# A helical minibinder against 5-oxoprolinase subunit A

The starting design is a 94-residue minibinder that sits across a patch of surface loops on 5-oxoprolinase subunit A. All structures here are computed, and every change in binding is a prediction rather than a measurement.

Target sequence: MNPAIDLNCDMGESYGAWRMGNDEAVLQFVTSANIACGFHGGDPSTMRQTVAAALAHGVALGAHPSLPDLAGFGRRAMQITPQEAYDLVVYQVGALAGVAASQGARLHHVKAHGALYNMAAKDAALARAICQAVRDVDSDLVLYGLAGSALIDAARAIGLRAAQEVFADRTYQADGQLTPRSQPDAMITDLDQAIAQVLGMVRDGSVRTPDGQTVALQADTLCIHGDQPDALVFARGIRLALERDGIAIQAA

Starting binder: MTREEVEEEYKKAAEKLLEEMQELNINFSDDDDIEELKELIRRYFRKYGTEEDAKETIDEIEEVLKSDDDATVSDILHMAARALRRVFRKKLNQ

Folding the sequences together gives this model.
């Protein structure tokens, strides 16, 4: 049985005068925050405010580096070399580390954002560059990466701590990949079903696919989304179920 | 318009757009839902910008939906709000 799991959430993604989301409400339920570093969102003032809010709630600070794609929210794939990825990650992690240090704090982890995350999950050279960048900035940082992906392999190959990320609201395929959103069974919208998946991941180290197969899966951190109405109801329900079952909720 | 007037108009427009997009409860696997989203975007961008602004924004959103299977409603909200800000900031340069 896995006695602990982290709850992470992306936040600090506003840019300019307009603010979106309710980061304060989410901070009550999560144990780590992935804070935008300026490339897909999070201007410097938003970064400062988000770090302060996370610290006030005892939430672990993580950098959320992205491809340089503010207009596309870092979701558009683009050609980059491993060296360019290294440079992007060093810059962005360093920037948030500086913001954290200005408030007497140190970063806990790094979780790449959007297209960068997904590209690196299946590209060993890119994953190695990201993990090397993270380690070079601060060897105590934890790399958050898609469970079973090239990111996890790359981190382990260089002795960087890694946390395998899983999802409560997505189904999985037999190869351990998330079901493509284009498929009708890709999403889990029923809270009881999502809870059952999370408990199975933590207790049994596995997930059940829509076609009934059981796939081994290590769950170190669970991604919490704020993109649906009543997303806080979803997060609250999952947290309560974990607590009821005696599973510790703490940063990875 | 003054900088303050442009910023205030932008904030009102962005907040309203956010509310309307959330009310649509978009299912990205449903073509009718995606078309409702596109029409909402066209309405806002035609009101405050041009048909070309609307097309550019819709093209960006479609590219994201095709390239990143993990894209969420929140991601699309961020994109739309930022595109709308670009439209309003053009007014300051005129």
């Amino acid at each position: 049985m896995n006695p602990a799991i982290d709850l992470n959430c992306d936040m600090g993604e506003s840019y300019g005068a307009w603010r979106m989301g309710n980061d304060e409400a989410v901070l009550q339920f999560v144990t780590s925050a992935n804070i935008a570093c300026g490339f897909h969102g999070g201007d410097p003032s938003t970064m400062r405010q988000t770090v302060a809010a996370a610290l006030a709630h005892g939430v672990a600070l993580g950098a959320h580096p992205s491809l340089p794609d503010l207009a596309g929210f870092g979701r558009r794939a683009m050609q980059i070399t491993p060296q360019e990825a290294y440079d992007l990650v060093v810059y962005q992690v360093g920037a948030l580390a500086g913001v954290a240090a200005s408030q007497g704090a140190r970063l806990h982890h790094v979780k790449a954002h959007g297209a960068l995350y997904n590209m690196a999950a299946k590209d060993a050279a890119l994953a190695r560059a990201i993990c090397q960048a993270v380690r070079d900035v601060d060897s105590d940082l934890v790399l958050y990466g898609l469970a079973g992906s090239a990111l996890i392999d790359a981190a382990r190959a260089i002795g960087l701590r890694a946390a395998q990320e899983v999802f409560a609201d997505r189904t999985y395929q037999a190869d351990g990949q998330l079901t493509p959103r284009s498929q009708p069974d890709a999403m889990i919208t029923d809270l009881d079903q999502a809870i059952a998946q999370v408990l199975g991941m933590v207790r049994d180290g596995s997930v059940r696919t829509p076609d009934g197969q059981t796939v081994a899966l290590q769950a170190d951190t669970l991604c919490i989304h704020g993109d649906q109405p009543d997303a806080l109801v979803f997060a609250r329900g999952i947290r309560l179920a974990l607590e009821r079952d005696g599973i510790a909720i703490q940063a990875a | 318009m003054t900088r303050e007037e442009v910023e205030e108009e932008y904030k009102k427009a962005a907040e309203k757009l956010l509310e309307e997009m959330q009310e649509l409860n978009i299912n990205f696997s449903d073509d009718d839902d995606i078309e409702e989203l596109k029409e909402l975007i066209r309405r806002y961008f035609r009101k405050y910008g041009t048909e070309e602004d609307a097309k550019e924004t819709i093209d960006e959103i479609e590219e994201v939906l095709k390239s990143d299977d993990d894209a969420t409603v929140s991601d699309i909200l961020h994109m739309a709000a930022r595109a709308l800000r670009r439209v309003f900031r053009k007014k300051l340069n005129q």

The binder's helix 1 lies against target Trp18, and helix 3 meets target Gly72, Arg75 and Arg76. An acidic loop then reaches target Arg75, Arg170 and Arg181, while helix 4 runs past target Trp18, Met20 and Phe73. Each round makes replacements in the parent sequence, meaning the best binder so far.

## Helix 1 and the acidic loop

Binder Leu18 rests against target Trp18. Can L18M be regarded as beneficial for engaging the target? No, it is predicted to be inconsequential, and the parent sequence stays. Met18 keeps no steady contact, while binder Ser29 picks up target Ser182. The leucine's contact may be dispensable, or the new one may compensate.

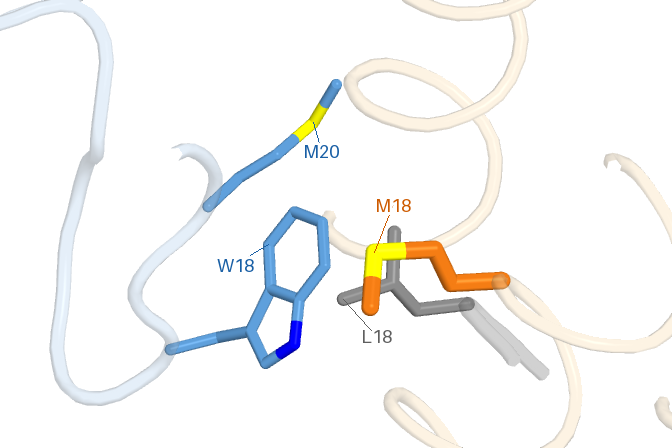
L18M near target Trp18 and Met20, with the old side chain gray, the new one orange and target residues blue. These views use one predicted model apiece and draw its polar contacts as dashes; the description keeps to bonds found in a majority of the models.

Binder Glu15 grazes target Trp18, and binder Asp68 lies against target Arg75 in a salt bridge. Will E15R with D68T let the binder engage more strongly? No, about as strongly in the prediction, so neither is kept. Arg15 only brushes target Ala17, and Thr68 gives up the salt bridge. Binder Arg82 also trades contacts with target Glu13 and Phe73 for one with Tyr15. The Asp68 bridge seems expendable, though paired replacements could mask each other.

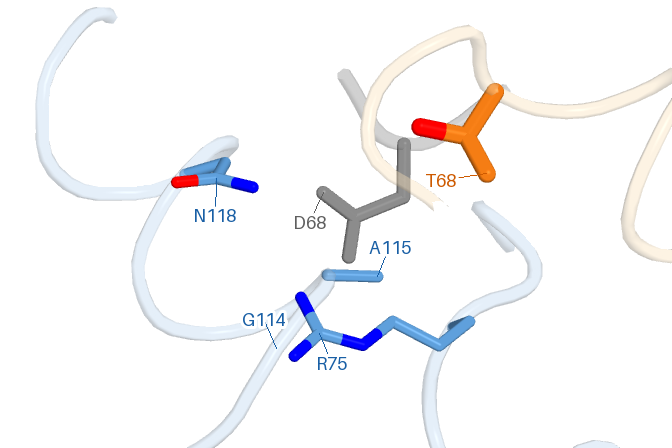
D68T beside target Arg75, Ala115 and Asn118.

Binder Tyr10 leans on target Trp18, and binder Asp70 pairs with target Arg170. Does the variant with Y10K and D70E bind less well than the parent sequence? Yes, it is predicted to bind less well, and it is dropped. Lys10 has no steady partner, and Glu70 exchanges the salt bridge for a backbone hydrogen bond to target Arg75. The binder shifts, with its Ala81 moving from target Trp18 to Tyr15. Losing either the aromatic contact or the charge pair could be responsible.

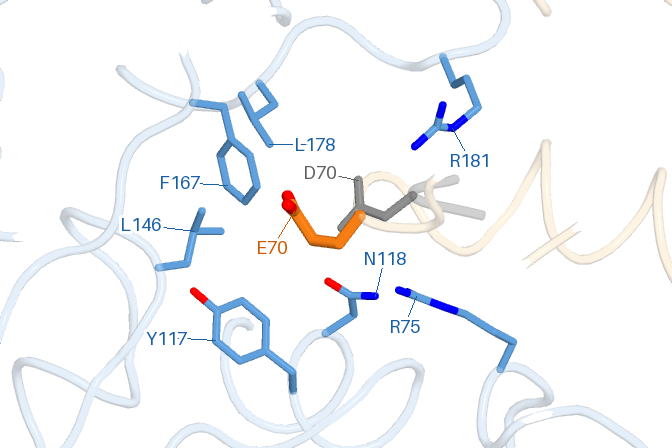
D70E with target Arg75, Asn118 and Arg181 among the surrounding residues.

## Around target Ala17

Binder Arg85, in helix 4, hardly reaches target Gly16 and Ala17. Would the R85H variant bind less well than the parent sequence? No, it is expected to bind about as well, and Arg85 stays. The histidine settles against target Ala17, as does binder Tyr10, but these additions at the rim apparently count for little.

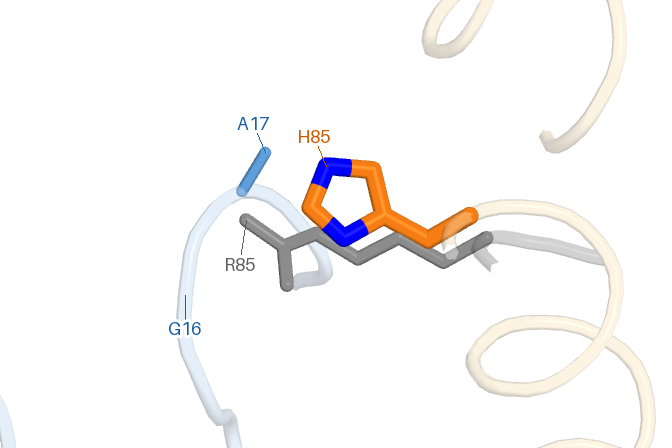
R85H next to target Gly16 and Ala17.

Binder Lys11, in helix 1, has no lasting contact with the target. With K11V, is binding tightened or loosened? Tightened, by the look of the prediction, and K11V enters the parent sequence. Val11 nestles against target Ala17 and Trp18, and binder Glu7 now reaches Ala17 too. A compact nonpolar side chain probably covers this hydrophobic patch better than a flexible, charged lysine.

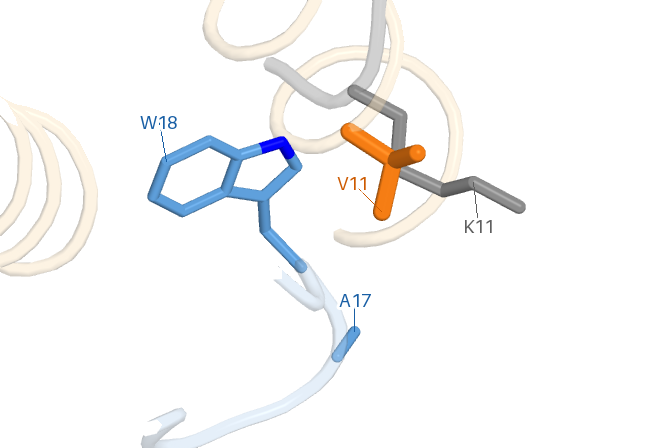
K11V alongside target Ala17 and Trp18.

## Along helix 4

Binder His78 sits among target Glu13, Met20 and Phe73. What is the predicted effect of H78K on complex formation? It is disfavored, so His78 remains. Lys78 forms salt bridges with target Glu13 and Asp227 and still touches Met20 and Phe73. However, binder Glu7, Leu18 and Ser74 lose their contacts with target Ala17, Trp18 and Asp227, respectively. The new charge pairs may not repay the cost of stripping water from a lysine in a partly nonpolar site that suits a flat ring.

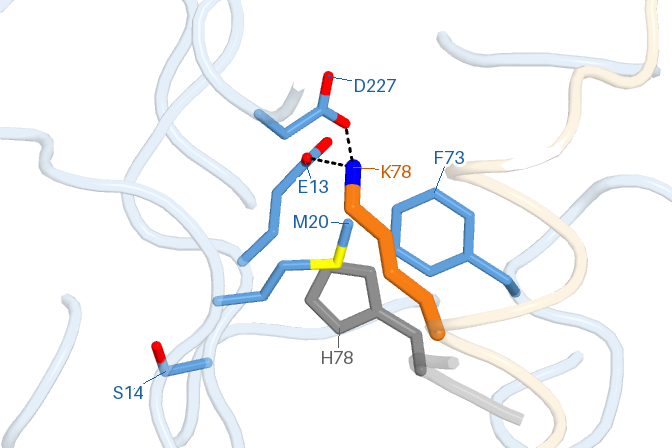
H78K among target Glu13, Met20, Phe73 and Asp227.

Binder Val73, near the start of helix 4, makes no steady target contact. Can V73P be regarded as beneficial? Yes, it is predicted to be, and it is carried forward. Pro73 has no steady contact either, and binder Asp75 loses some packing against target Arg75, so contacts do not explain the gain. Proline is often comfortable in the first turn of a helix, and it may stiffen the backbone after the acidic loop.

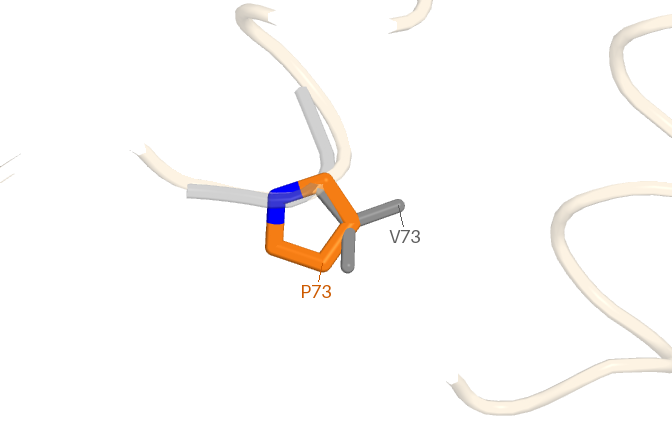
V73P, with no target residue close enough to be drawn.

Binder Asp75 touches target Phe73 and forms a salt bridge with target Arg75, while binder Met79 lies over target Gly72. Will D75L with M79W let the binder engage more strongly? No, far less strongly according to the prediction, and both are discarded. The complex cannot be modelled with confidence, so there are no new contacts to read. Leucine cannot pair with arginine, and tryptophan may be too bulky against the target's backbone, but this round cannot separate the two effects.

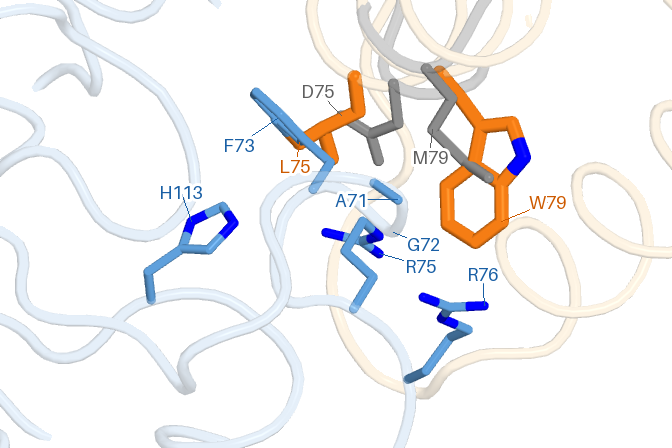
D75L and M79W near target Gly72, Phe73 and Arg75.

## Helices 1 and 3

Binder Tyr10 still lies against target Trp18. Does the Y10A variant bind less well than the parent sequence? Yes, predicted binding is far weaker, and the tyrosine is retained. Ala10 makes no steady contact, and binder Glu15 and Leu77 also lose interactions with Trp18. Together with the earlier round containing Y10K, this suggests that the aromatic ring helps seat the binder around the tryptophan.

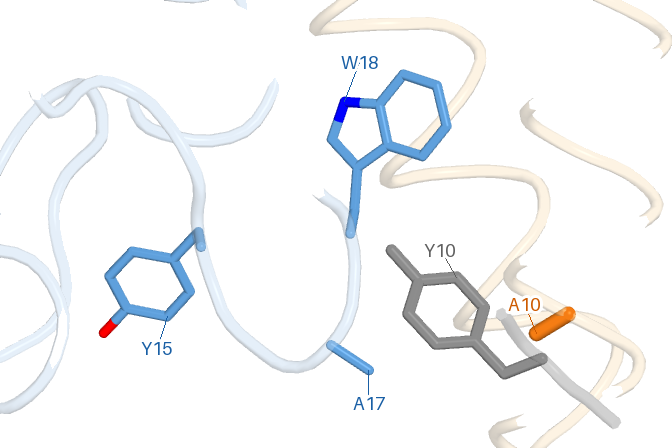
Y10A facing target Tyr15, Ala17 and Trp18.

Binder Ala14 touches target Trp18, and binder Glu60, in helix 3, just skims target Ala71 and Arg76. Would the variant with A14M and E60N bind less well? No, it is predicted to bind better, and both join the parent sequence. Met14 keeps the Trp18 contact and Asn60 hydrogen-bonds to target Arg76, although binder Arg82 loses its bond to the backbone of target Leu70. The larger nonpolar side chain, the new hydrogen bond or both could account for the gain.

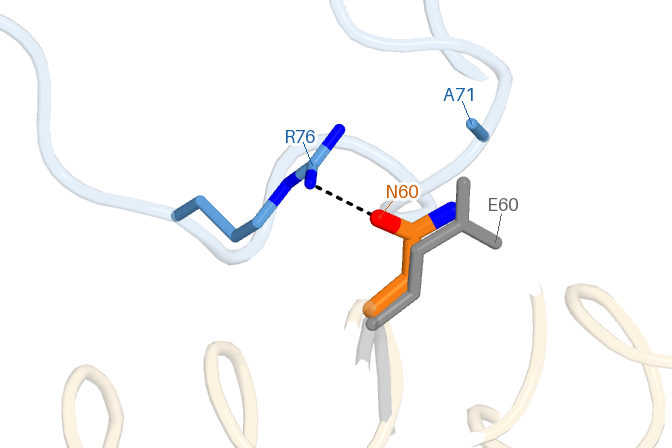
E60N beside target Ala71 and Arg76.

## Side chains facing target Gly72 and Trp18

Binder Met79 now covers target Ala71 and Gly72. With M79I, is binding tightened or loosened? Loosened, going by the model, so Met79 stays. Ile79 reaches only Gly72, and binder Leu18 and Leu77 come away from target Trp18. A slender, flexible methionine probably follows this loop better than branched isoleucine, which would also fit the earlier result involving bulky tryptophan.

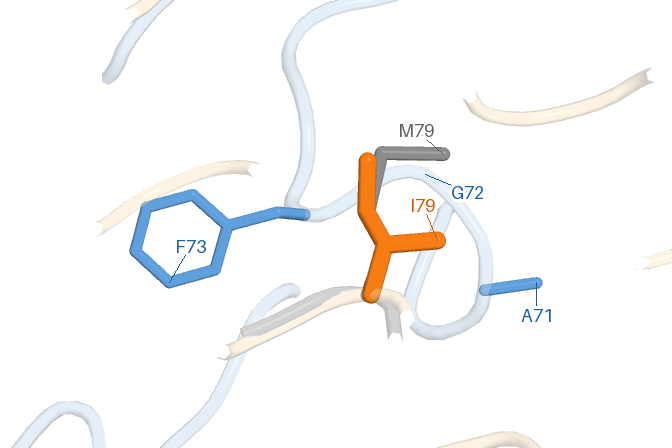
M79I over target Ala71, Gly72 and Phe73.

Binder Met14 presses against target Trp18. How is M14R predicted to affect complex formation? It is strongly disfavored, and the parent sequence is unchanged. Arg14 finds no steady partner, binder Tyr10 loses target Trp18, and binder Glu7 and Val11 lose target Ala17. Since alanine and methionine both sit against Trp18 here, the likely problem is a bulky charged group inside a hydrophobic cluster.

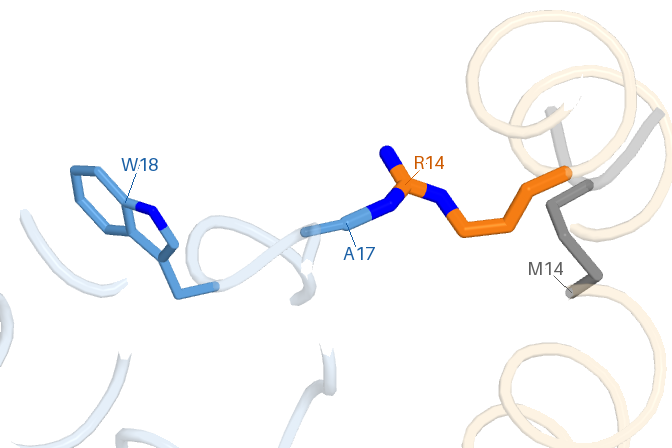
M14R near target Ala17 and Trp18.

Binder Ala81 meets target Trp18 from helix 4. Can A81G be regarded as beneficial? No, it is predicted to be highly detrimental, and it is not kept. Gly81 leaves Trp18 and only grazes target Tyr15. Binder Glu7 also loses target Ala17, and binder Arg82 loses its hydrogen bond to the backbone of target Glu13. Removing the methyl group probably leaves a gap beside the tryptophan, and glycine may also destabilize the helix.

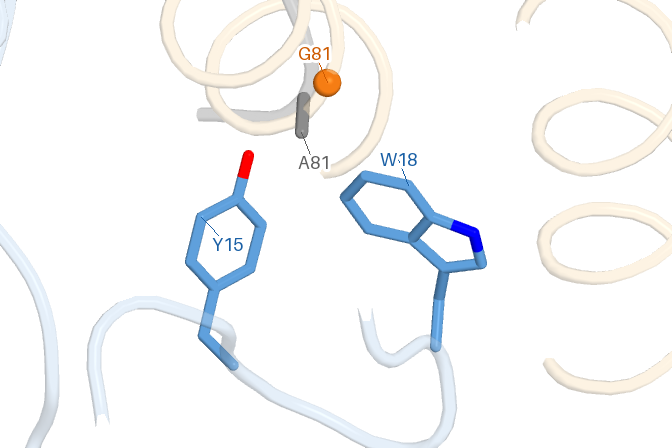
A81G beside target Tyr15 and Trp18.

In the current parent sequence, binder Glu15 lies against target Trp18. Will E15D let the binder engage more strongly? No, predicted binding is about as strong, and Glu15 stays. Asp15 hydrogen-bonds to Trp18 instead of packing on it, seemingly an even trade. The earlier round containing E15R also suggests that this position is tolerant.

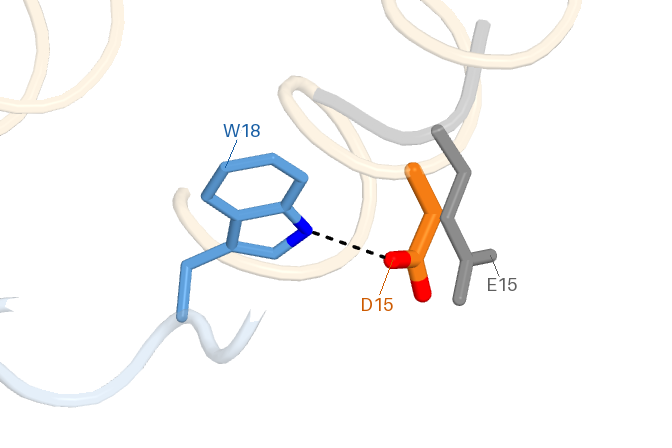
E15D next to target Trp18.

## The whole interface

The best design carries K11V, A14M, E60N and V73P. It is predicted to bind far better than the starting design, and its interface is modelled with confidence.

Final binder: MTREEVEEEYVKAMEKLLEEMQELNINFSDDDDIEELKELIRRYFRKYGTEEDAKETIDNIEEVLKSDDDATPSDILHMAARALRRVFRKKLNQ

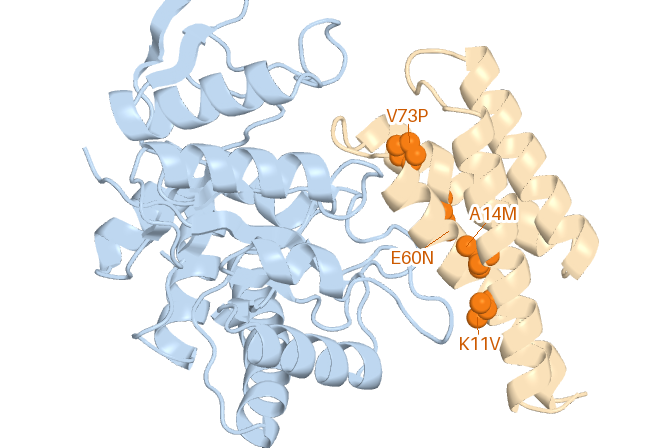
The whole final complex, with the target pale blue, the binder pale orange and side chains that differ from the start shown as orange spheres.

## What this target wants from a binder

The predictions favor a close, largely nonpolar enclosure around target Trp18 and neighboring Ala17. On the binder, that means an aromatic ring at position 10, a compact hydrophobic side chain at 11, an uncharged one such as methionine at 14, and alanine's methyl group at 81. Binder positions 15, 18 and 85 look more forgiving.

In helix 4, the predictions favor histidine at 78 against target Met20 and Phe73, methionine at 79 over target Ala71 and Gly72, and proline at 73, perhaps for backbone shape. Polar binder residues meet the target's arginines: Asn60 and Glu63 at Arg76, Asp68 and Asp75 at Arg75, and Asp69 and Asp70 around Arg170 and Arg181. None of these is tested alone, so their individual value is uncertain.

The predictions argue against trimming binder Tyr10 or Ala81, putting arginine at 14, or putting branched isoleucine at 79. They also disfavor lysine at 78 despite its salt bridges: on this surface, a snug fit appears to matter more than added charge pairs.